Target, a PIN domain-containing protein from Actinomycetota: MSVPRVVLDSGVVDLAETDQEFRWVVRDLVEGGWEAVIPTVVLAEAVTGRPTDAPVNRAVKRLGTKDTDQAMARRAGQLRSGAERAKTRRVPSGIDAIVAAHAADAGAGVVFTTDPVDLRRLLADFPQIAVERP

Starting nanobody (VHH), numbered sequentially along the chain: EVQLVESGGGLVQTGDSLRLSCAASGSISSKSRMAWFRQAPGKQRELVARVTFLLVTTYADFAKVRFTISRDTAKQTVYLQMSSLRPEDTAVYYCAVEGPKRTYWGQGTQVTVSS

Modelled complex:
């Protein structure tokens, strides 16, 4: 059986190390039995190549990353197509769709993001998955 | 200031069930967790159960089978359903709201389980 997931979008990875309340929240959920997930693809947006990457690197070291296999990538595409049909002026990004797919794979959990609008539309059919700001 | 009001305690017999409630008034962080602790005479206060804002639960070993914590976020209220009560469960039960900076405590409600 899958455990619920705490999935981190690109905009919150560094905050898992630098924001005291958010670090506390993520740790608390993991201690409660949830799996923390940083999808590997979010590093394409979170890493800049500068010294300010240090908190991202620390979060990755502490929490790890999770790759996306073909089945999950196809699921991300299905979620993205569903969000488009639900009438939106902006199509959610492929990376957001992959983030949503990692959460949907568990069926329950939370996605943390600085911009919840697109992820809420991607996860509209998953009421057991919350989308929250950090 | 945050105030916590417990209710539902009382005197019951071994094997009975009891439901505790605790409502928080005032402004609490939306990401606070809520918990029940208990303290029997001559003992230290101990965690019974805890629930996060996303409804993730943690139980002490003695509570895992017989007790259920739940939460109503809209009402800022936490519940503890206690079943198959035993005399060893006799204690003052305290509600807590736990945040990153501080923990708020209720006044406690007495639960007494007779044989």
């Amino acid at each position: 059986m899958s455990v619920p997931r705490v999935v981190l979008d690109s905009g919150v990875v560094d905050l898992a190390e630098t924001d005291q309340e958010f670090r506390w929240v993520v740790r608390d959920l993991v201690e409660g039995g949830w799996e923390a997930v940083i999808p590997t693809v979010v590093l394409a947006e979170a890493v800049t190549g500068r010294p300010t990457d240090a908190p991202v690197n620390r979060a990755v070291k502490r929490l790890g990353t999770k790759d996306t296999d073909q089945a999950m990538a196809r699921r991300a595409g299905q979620l993205r197509s569903g969000a488009e049909r639900a009438k939106t002026r902006r199509v959610p990004s492929g990376i957001d769709a992959i983030v949503a797919a990692h959460a949907a794979d568990a069926g329950a959990g939370v996605v943390f993001t600085t911009d919840p609008v697109d992820l809420r539309r991607l996860l509209a059919d998953f009421p057991q998955i919350a989308v929250e700001r950090p | 200031e945050v105030q916590l009001v417990e209710s539902g305690g009382g005197l019951v017999q071994t094997g009975d069930s009891l439901r505790l409630s605790c409502a928080a008034s005032g402004s609490i962080s939306s990401k606070s967790r809520m918990a029940w602790f208990r303290q029997a005479p001559g003992k230290q206060r101990e965690l019974v159960a805890r629930v996060t804002f996303l409804l993730v639960t943690t139980y002490a070993d003695f509570a895992k089978v017989r007790f259920t914590i739940s939460r109503d976020t809209a009402k800022q209220t936490v519940y503890l359903q206690m079943s198959s009560l035993r005399p060893e469960d006799t204690a003052v039960y305290y509600c807590a709201v736990e945040g990153p900076k501080r923990t708020y405590w209720g006044q406690g409600t007495q639960v007494t389980v007779s044989s």

All structures and binding effects described here were predicted by computation, and none was measured.

The first variant carried E98M in CDR3, where the glutamate only grazed target W24. It was predicted to bind worse than the starting design and was dropped. No reliable pose emerged, and so marginal a contact does not explain the loss.

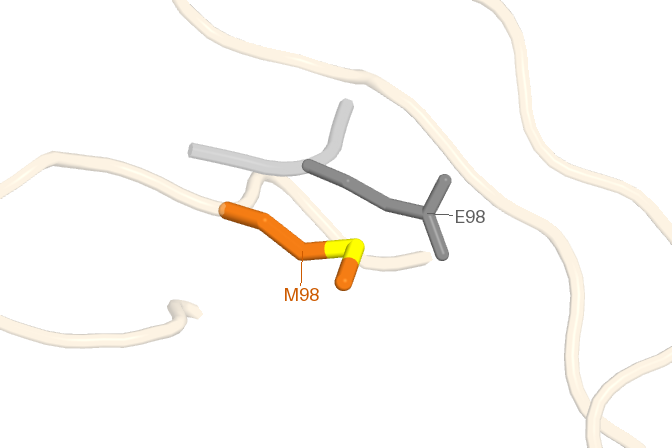
E98M, with the old side chain in gray and the new in orange; target residues, blue in the close-ups, are too distant to appear here. Only one of the repeated predictions is pictured each time, with dashes for its possible hydrogen bonds; the text counts only contacts that most of the models share.

The next variant was R33S/L54I/G99N. In CDR1, R33 lay against target W24 and formed a salt bridge with target D28; L54 in CDR2 contacted target L29, W34 and V110; G99 in CDR3 brushed target W24. This combination underperformed the starting design in silico. Its pose was uncertain, and although losing the salt bridge may have mattered, no substitution could be singled out.

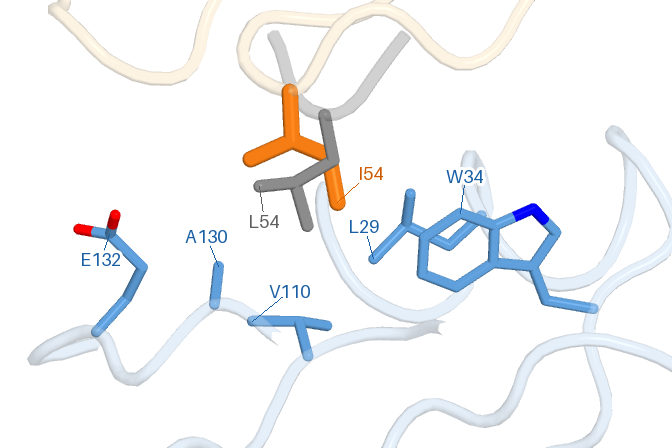
L54I with target L29, W34, V110, A130 and E132.

T52A shortened a CDR2 residue that lightly touched target D28. The variant ranked about level with the starting design, which was retained. Alanine kept the faint contact, while binder L54 lost touch with target L29. The threonine's hydroxyl and methyl groups apparently contributed little.

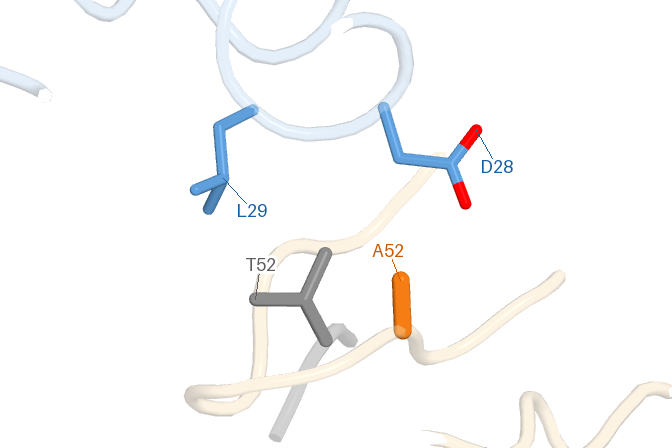
T52A with target D28 and L29.

In V56F/T58V/P100K, V56 of CDR2 had rested against target L29 and W34, T58 had no consistent partner, and P100 of CDR3 had met target E21 and W24. The variant was expected to be a much weaker binder than the starting design and could not be placed with confidence. Crowding by phenylalanine or loss of proline's rigidity might have been responsible.

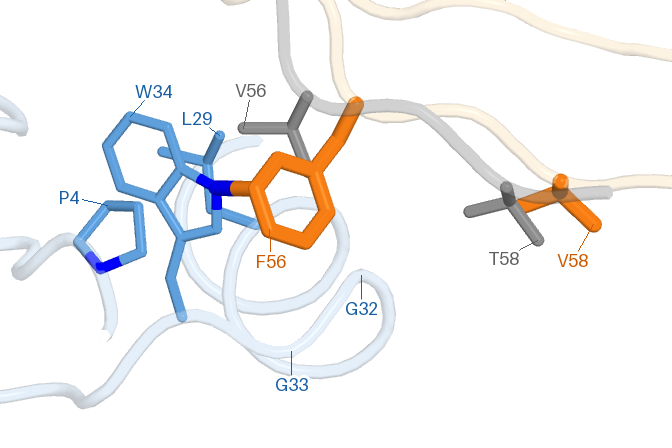
V56F and T58V with target P4, L29, G32, G33 and W34.

S29A/R33S/T57V replaced the CDR1 serine hydrogen-bonded to target E21, the arginine paired with target D28, and a CDR2 threonine without lasting target contact. It ranked far worse than the starting design, and no dependable pose was found. Both polar links to the target helix had been removed together, a plausible cause that left their separate contributions unresolved.

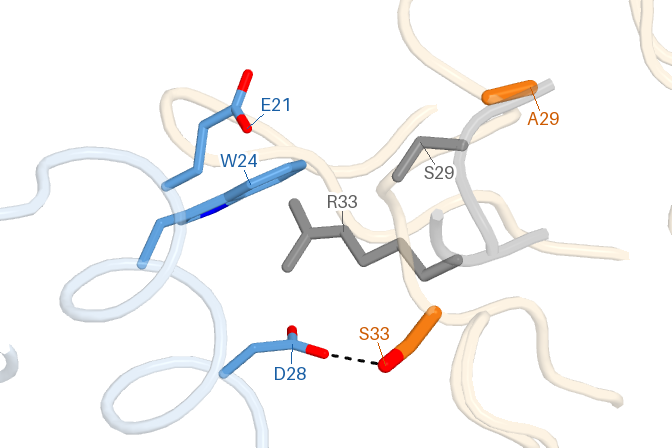
R33S and S29A with target E21, W24 and D28.

S29F exchanged the same serine, and its hydrogen bond to target E21, for an aromatic ring. This variant was predicted to bind much more tightly and became the best design so far. The phenylalanine lay across target E21, W24 and V25, while binder R33 gave up its contact with target W24. Covering this largely nonpolar face of the helix was probably worth more than an exposed hydrogen bond.

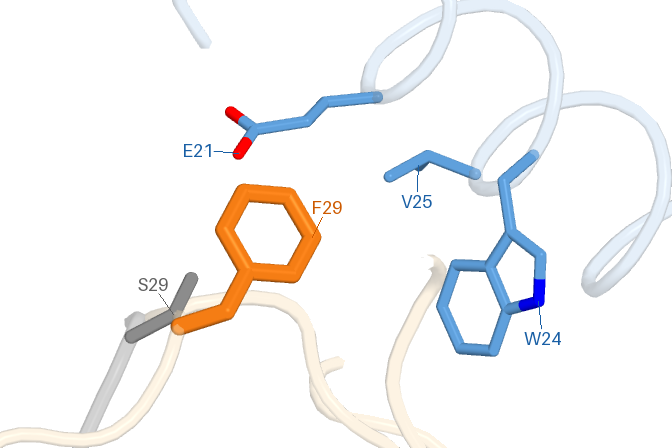
S29F with target E21, W24 and V25.

E98Y, made on the S29F design, returned to the glutamate at the fringe of target W24. The variant was predicted to bind far worse and lacked a reliable pose. Since methionine had also been unfavorable, the glutamate may have supported the shape of CDR3, though its target contacts offered no explanation.

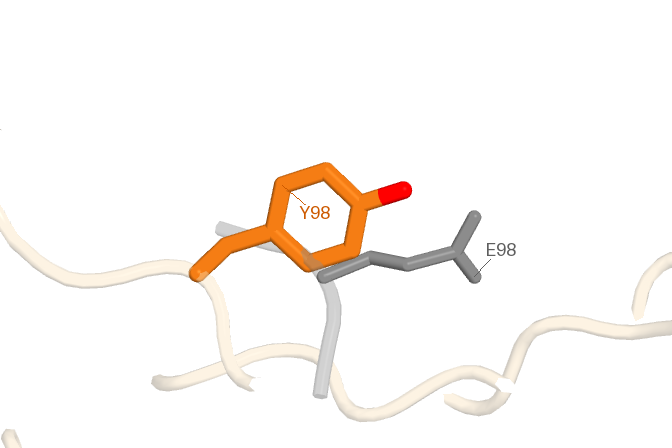
E98Y, with no target residue near enough to be drawn.

T52N altered the CDR2 threonine, which in the S29F design sat against target L29. It outperformed that design in silico and was carried forward. Asparagine only skimmed target D28 and L29, but binder K31 gained a contact with target F112. Given that alanine had made little difference earlier, the amide may have acted indirectly, by adjusting the neighboring loops.

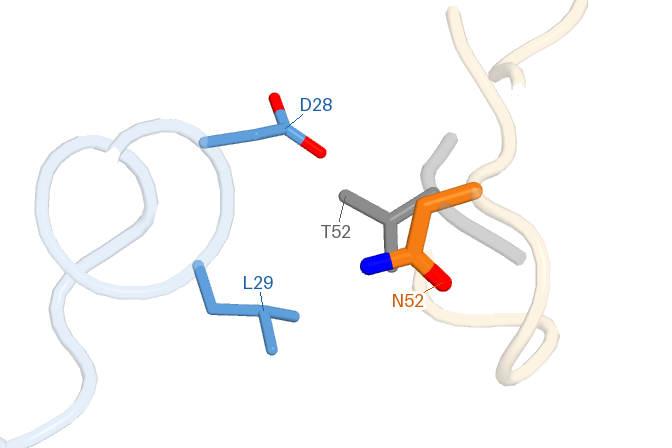
T52N with target D28 and L29.

P100S replaced the CDR3 proline lying against target E21 and W24. The variant was predicted to bind more weakly than the best design so far. Serine kept these partners and also reached target Q20, so the loss may have reflected a more flexible loop or poorer nonpolar packing.

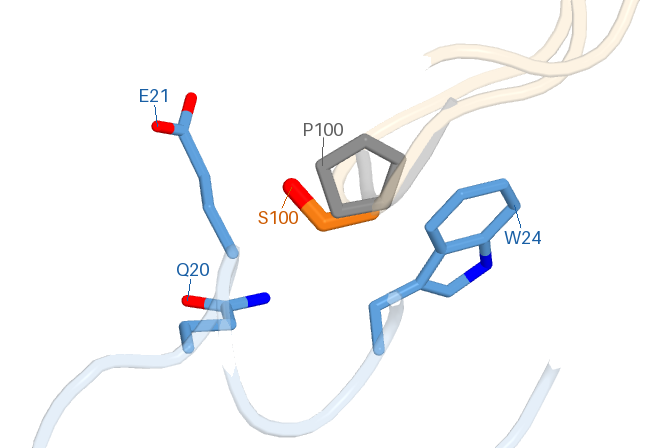
P100S with target Q20, E21 and W24.

F53I/L54I/G99K changed F53 of CDR2, which contacted target V25, F112 and E132; L54, beside target L29, W34 and V110; and G99, whose backbone was hydrogen-bonded to target W24. It underperformed the best design so far by a wide margin, without a credible pose. Adjacent β-branched side chains may have fitted the nonpolar patch poorly, or lysine may have strained CDR3.

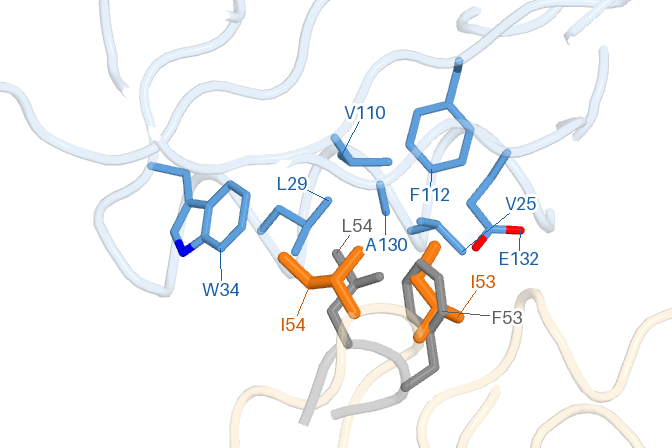
L54I and F53I with target V25, L29, W34, V110, F112, A130 and E132.

In R50Y/V56A/K101F, R50 of CDR2 had no persistent partner, V56 touched target W34, and K101 of CDR3 just reached target Q20. The variant was expected to be a stronger binder, and all three substitutions joined S29F/T52N in the best design so far. Tyrosine grazed target E31 and G32, alanine still met target W34, and phenylalanine settled against target Q20 and E21. Broader coverage of the helix may have helped, but no substitution was tested alone.

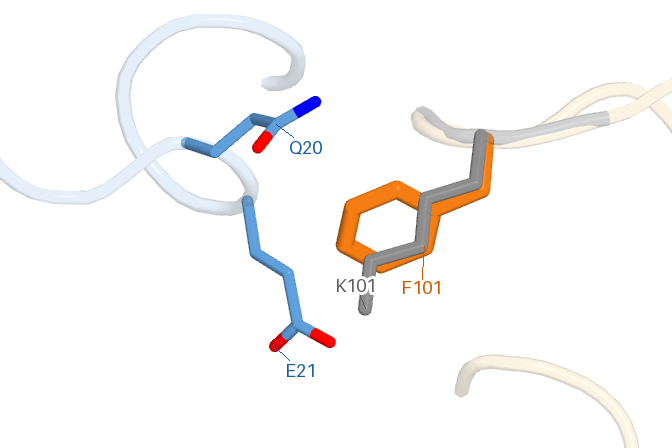
K101F with target Q20 and E21.

F53I was then made by itself, removing the ring that contacted target V25, F112 and E132. It ranked far worse than the best design so far. Isoleucine held no stable contact with the target, and binder K31 lost its hydrogen bond to the backbone of target R133, although binder R33 regained target W24. Hydrophobicity alone seemed insufficient; the ring's reach was probably needed to span helix and strands.

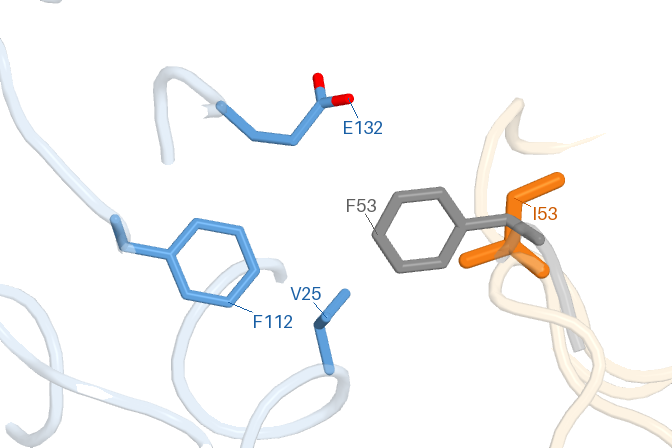
F53I with target V25, F112 and E132.

S32R lengthened a CDR1 residue in glancing contact with target W24. Predicted binding was essentially unchanged, and the substitution was not kept. The arginine lay against target E21 and formed a salt bridge with it, as binder K31 now did with target E132. However, binder F29 lost target W24 and V25, binder F53 lost target V25, and binder R33 came near the like-charged target R27. These costs appeared to cancel the new charge pairs.

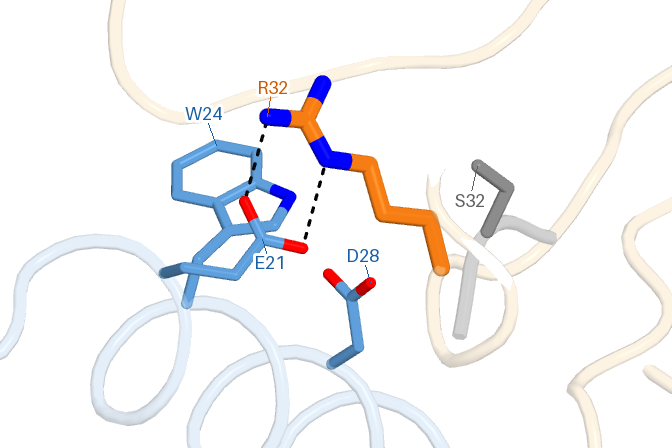
S32R with target E21, W24 and D28.

F29L/F53P/F101E removed the rings that covered target E21, W24 and V25 (F29), target V25, F112 and E132 (F53), and target Q20 and E21 (F101). The variant was predicted to bind much more weakly than the best design so far, and its pose was unresolved. Lost aromatic packing and a new negative charge near target E21 were both plausible contributors.

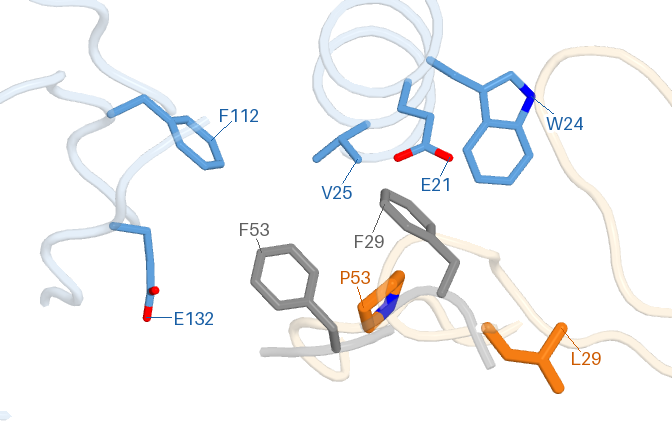
F53P and F29L with target E21, V25, W24, F112 and E132.

K31D reversed the charge of the CDR1 lysine that leaned on target V25 and hydrogen-bonded to the backbone of target R133. It was expected to be a far weaker binder than the best design so far, and no convincing pose was obtained. Aspartate was probably too short to preserve these contacts and may have been repelled by target E21 and E132.

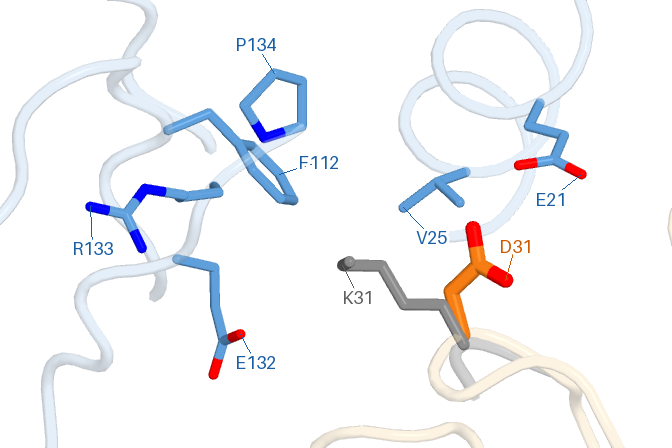
K31D, laid onto the earlier design's pose, with target E21, V25, F112, E132, R133 and P134.

The best design overall carried S29F/R50Y/T52N/V56A/K101F. It was predicted to bind far better than the starting design, with a confidently modelled interface.

Final sequence: EVQLVESGGGLVQTGDSLRLSCAASGSIFSKSRMAWFRQAPGKQRELVAYVNFLLATTYADFAKVRFTISRDTAKQTVYLQMSSLRPEDTAVYYCAVEGPFRTYWGQGTQVTVSS

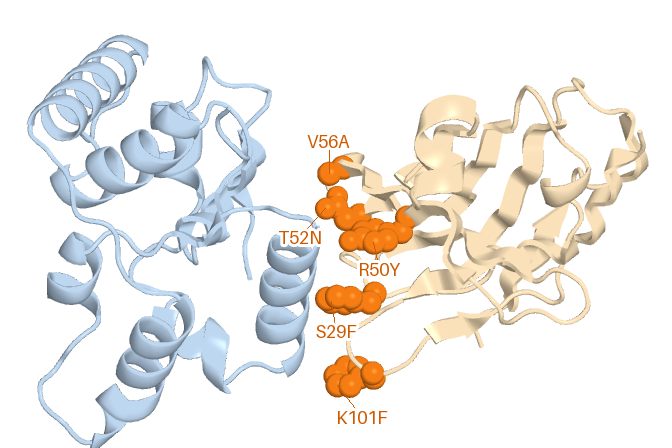
The final complex, with the target in pale blue, the binder in pale orange and side chains that differ from the start as orange spheres.

For this target, the predictions favored aromatic coverage of the helix and its neighboring strands. The clearest cases were binder F29, over target E21, W24 and V25, and binder F53, spanning target V25, F112 and E132. Long, positive side chains supplied polar anchors, with binder K31 reaching the backbone of target R133 and binder R33 pairing with target D28, although R33 was never changed alone. In CDR3, binder G99 offered a backbone hydrogen bond to target W24, and proline was preferred to serine at position 100. Binder L54 and A56 gave aliphatic contact around target W34, and binder F101 covered target Q20 and E21, but these were varied only in combinations, as was Y50. Asparagine was favored at binder position 52 despite little direct contact.

The predictions argued against aspartate at binder position 31, isoleucine in place of the ring at 53, and methionine or tyrosine in place of binder E98. Added salt bridges brought no predicted gain when they came at the expense of aromatic packing.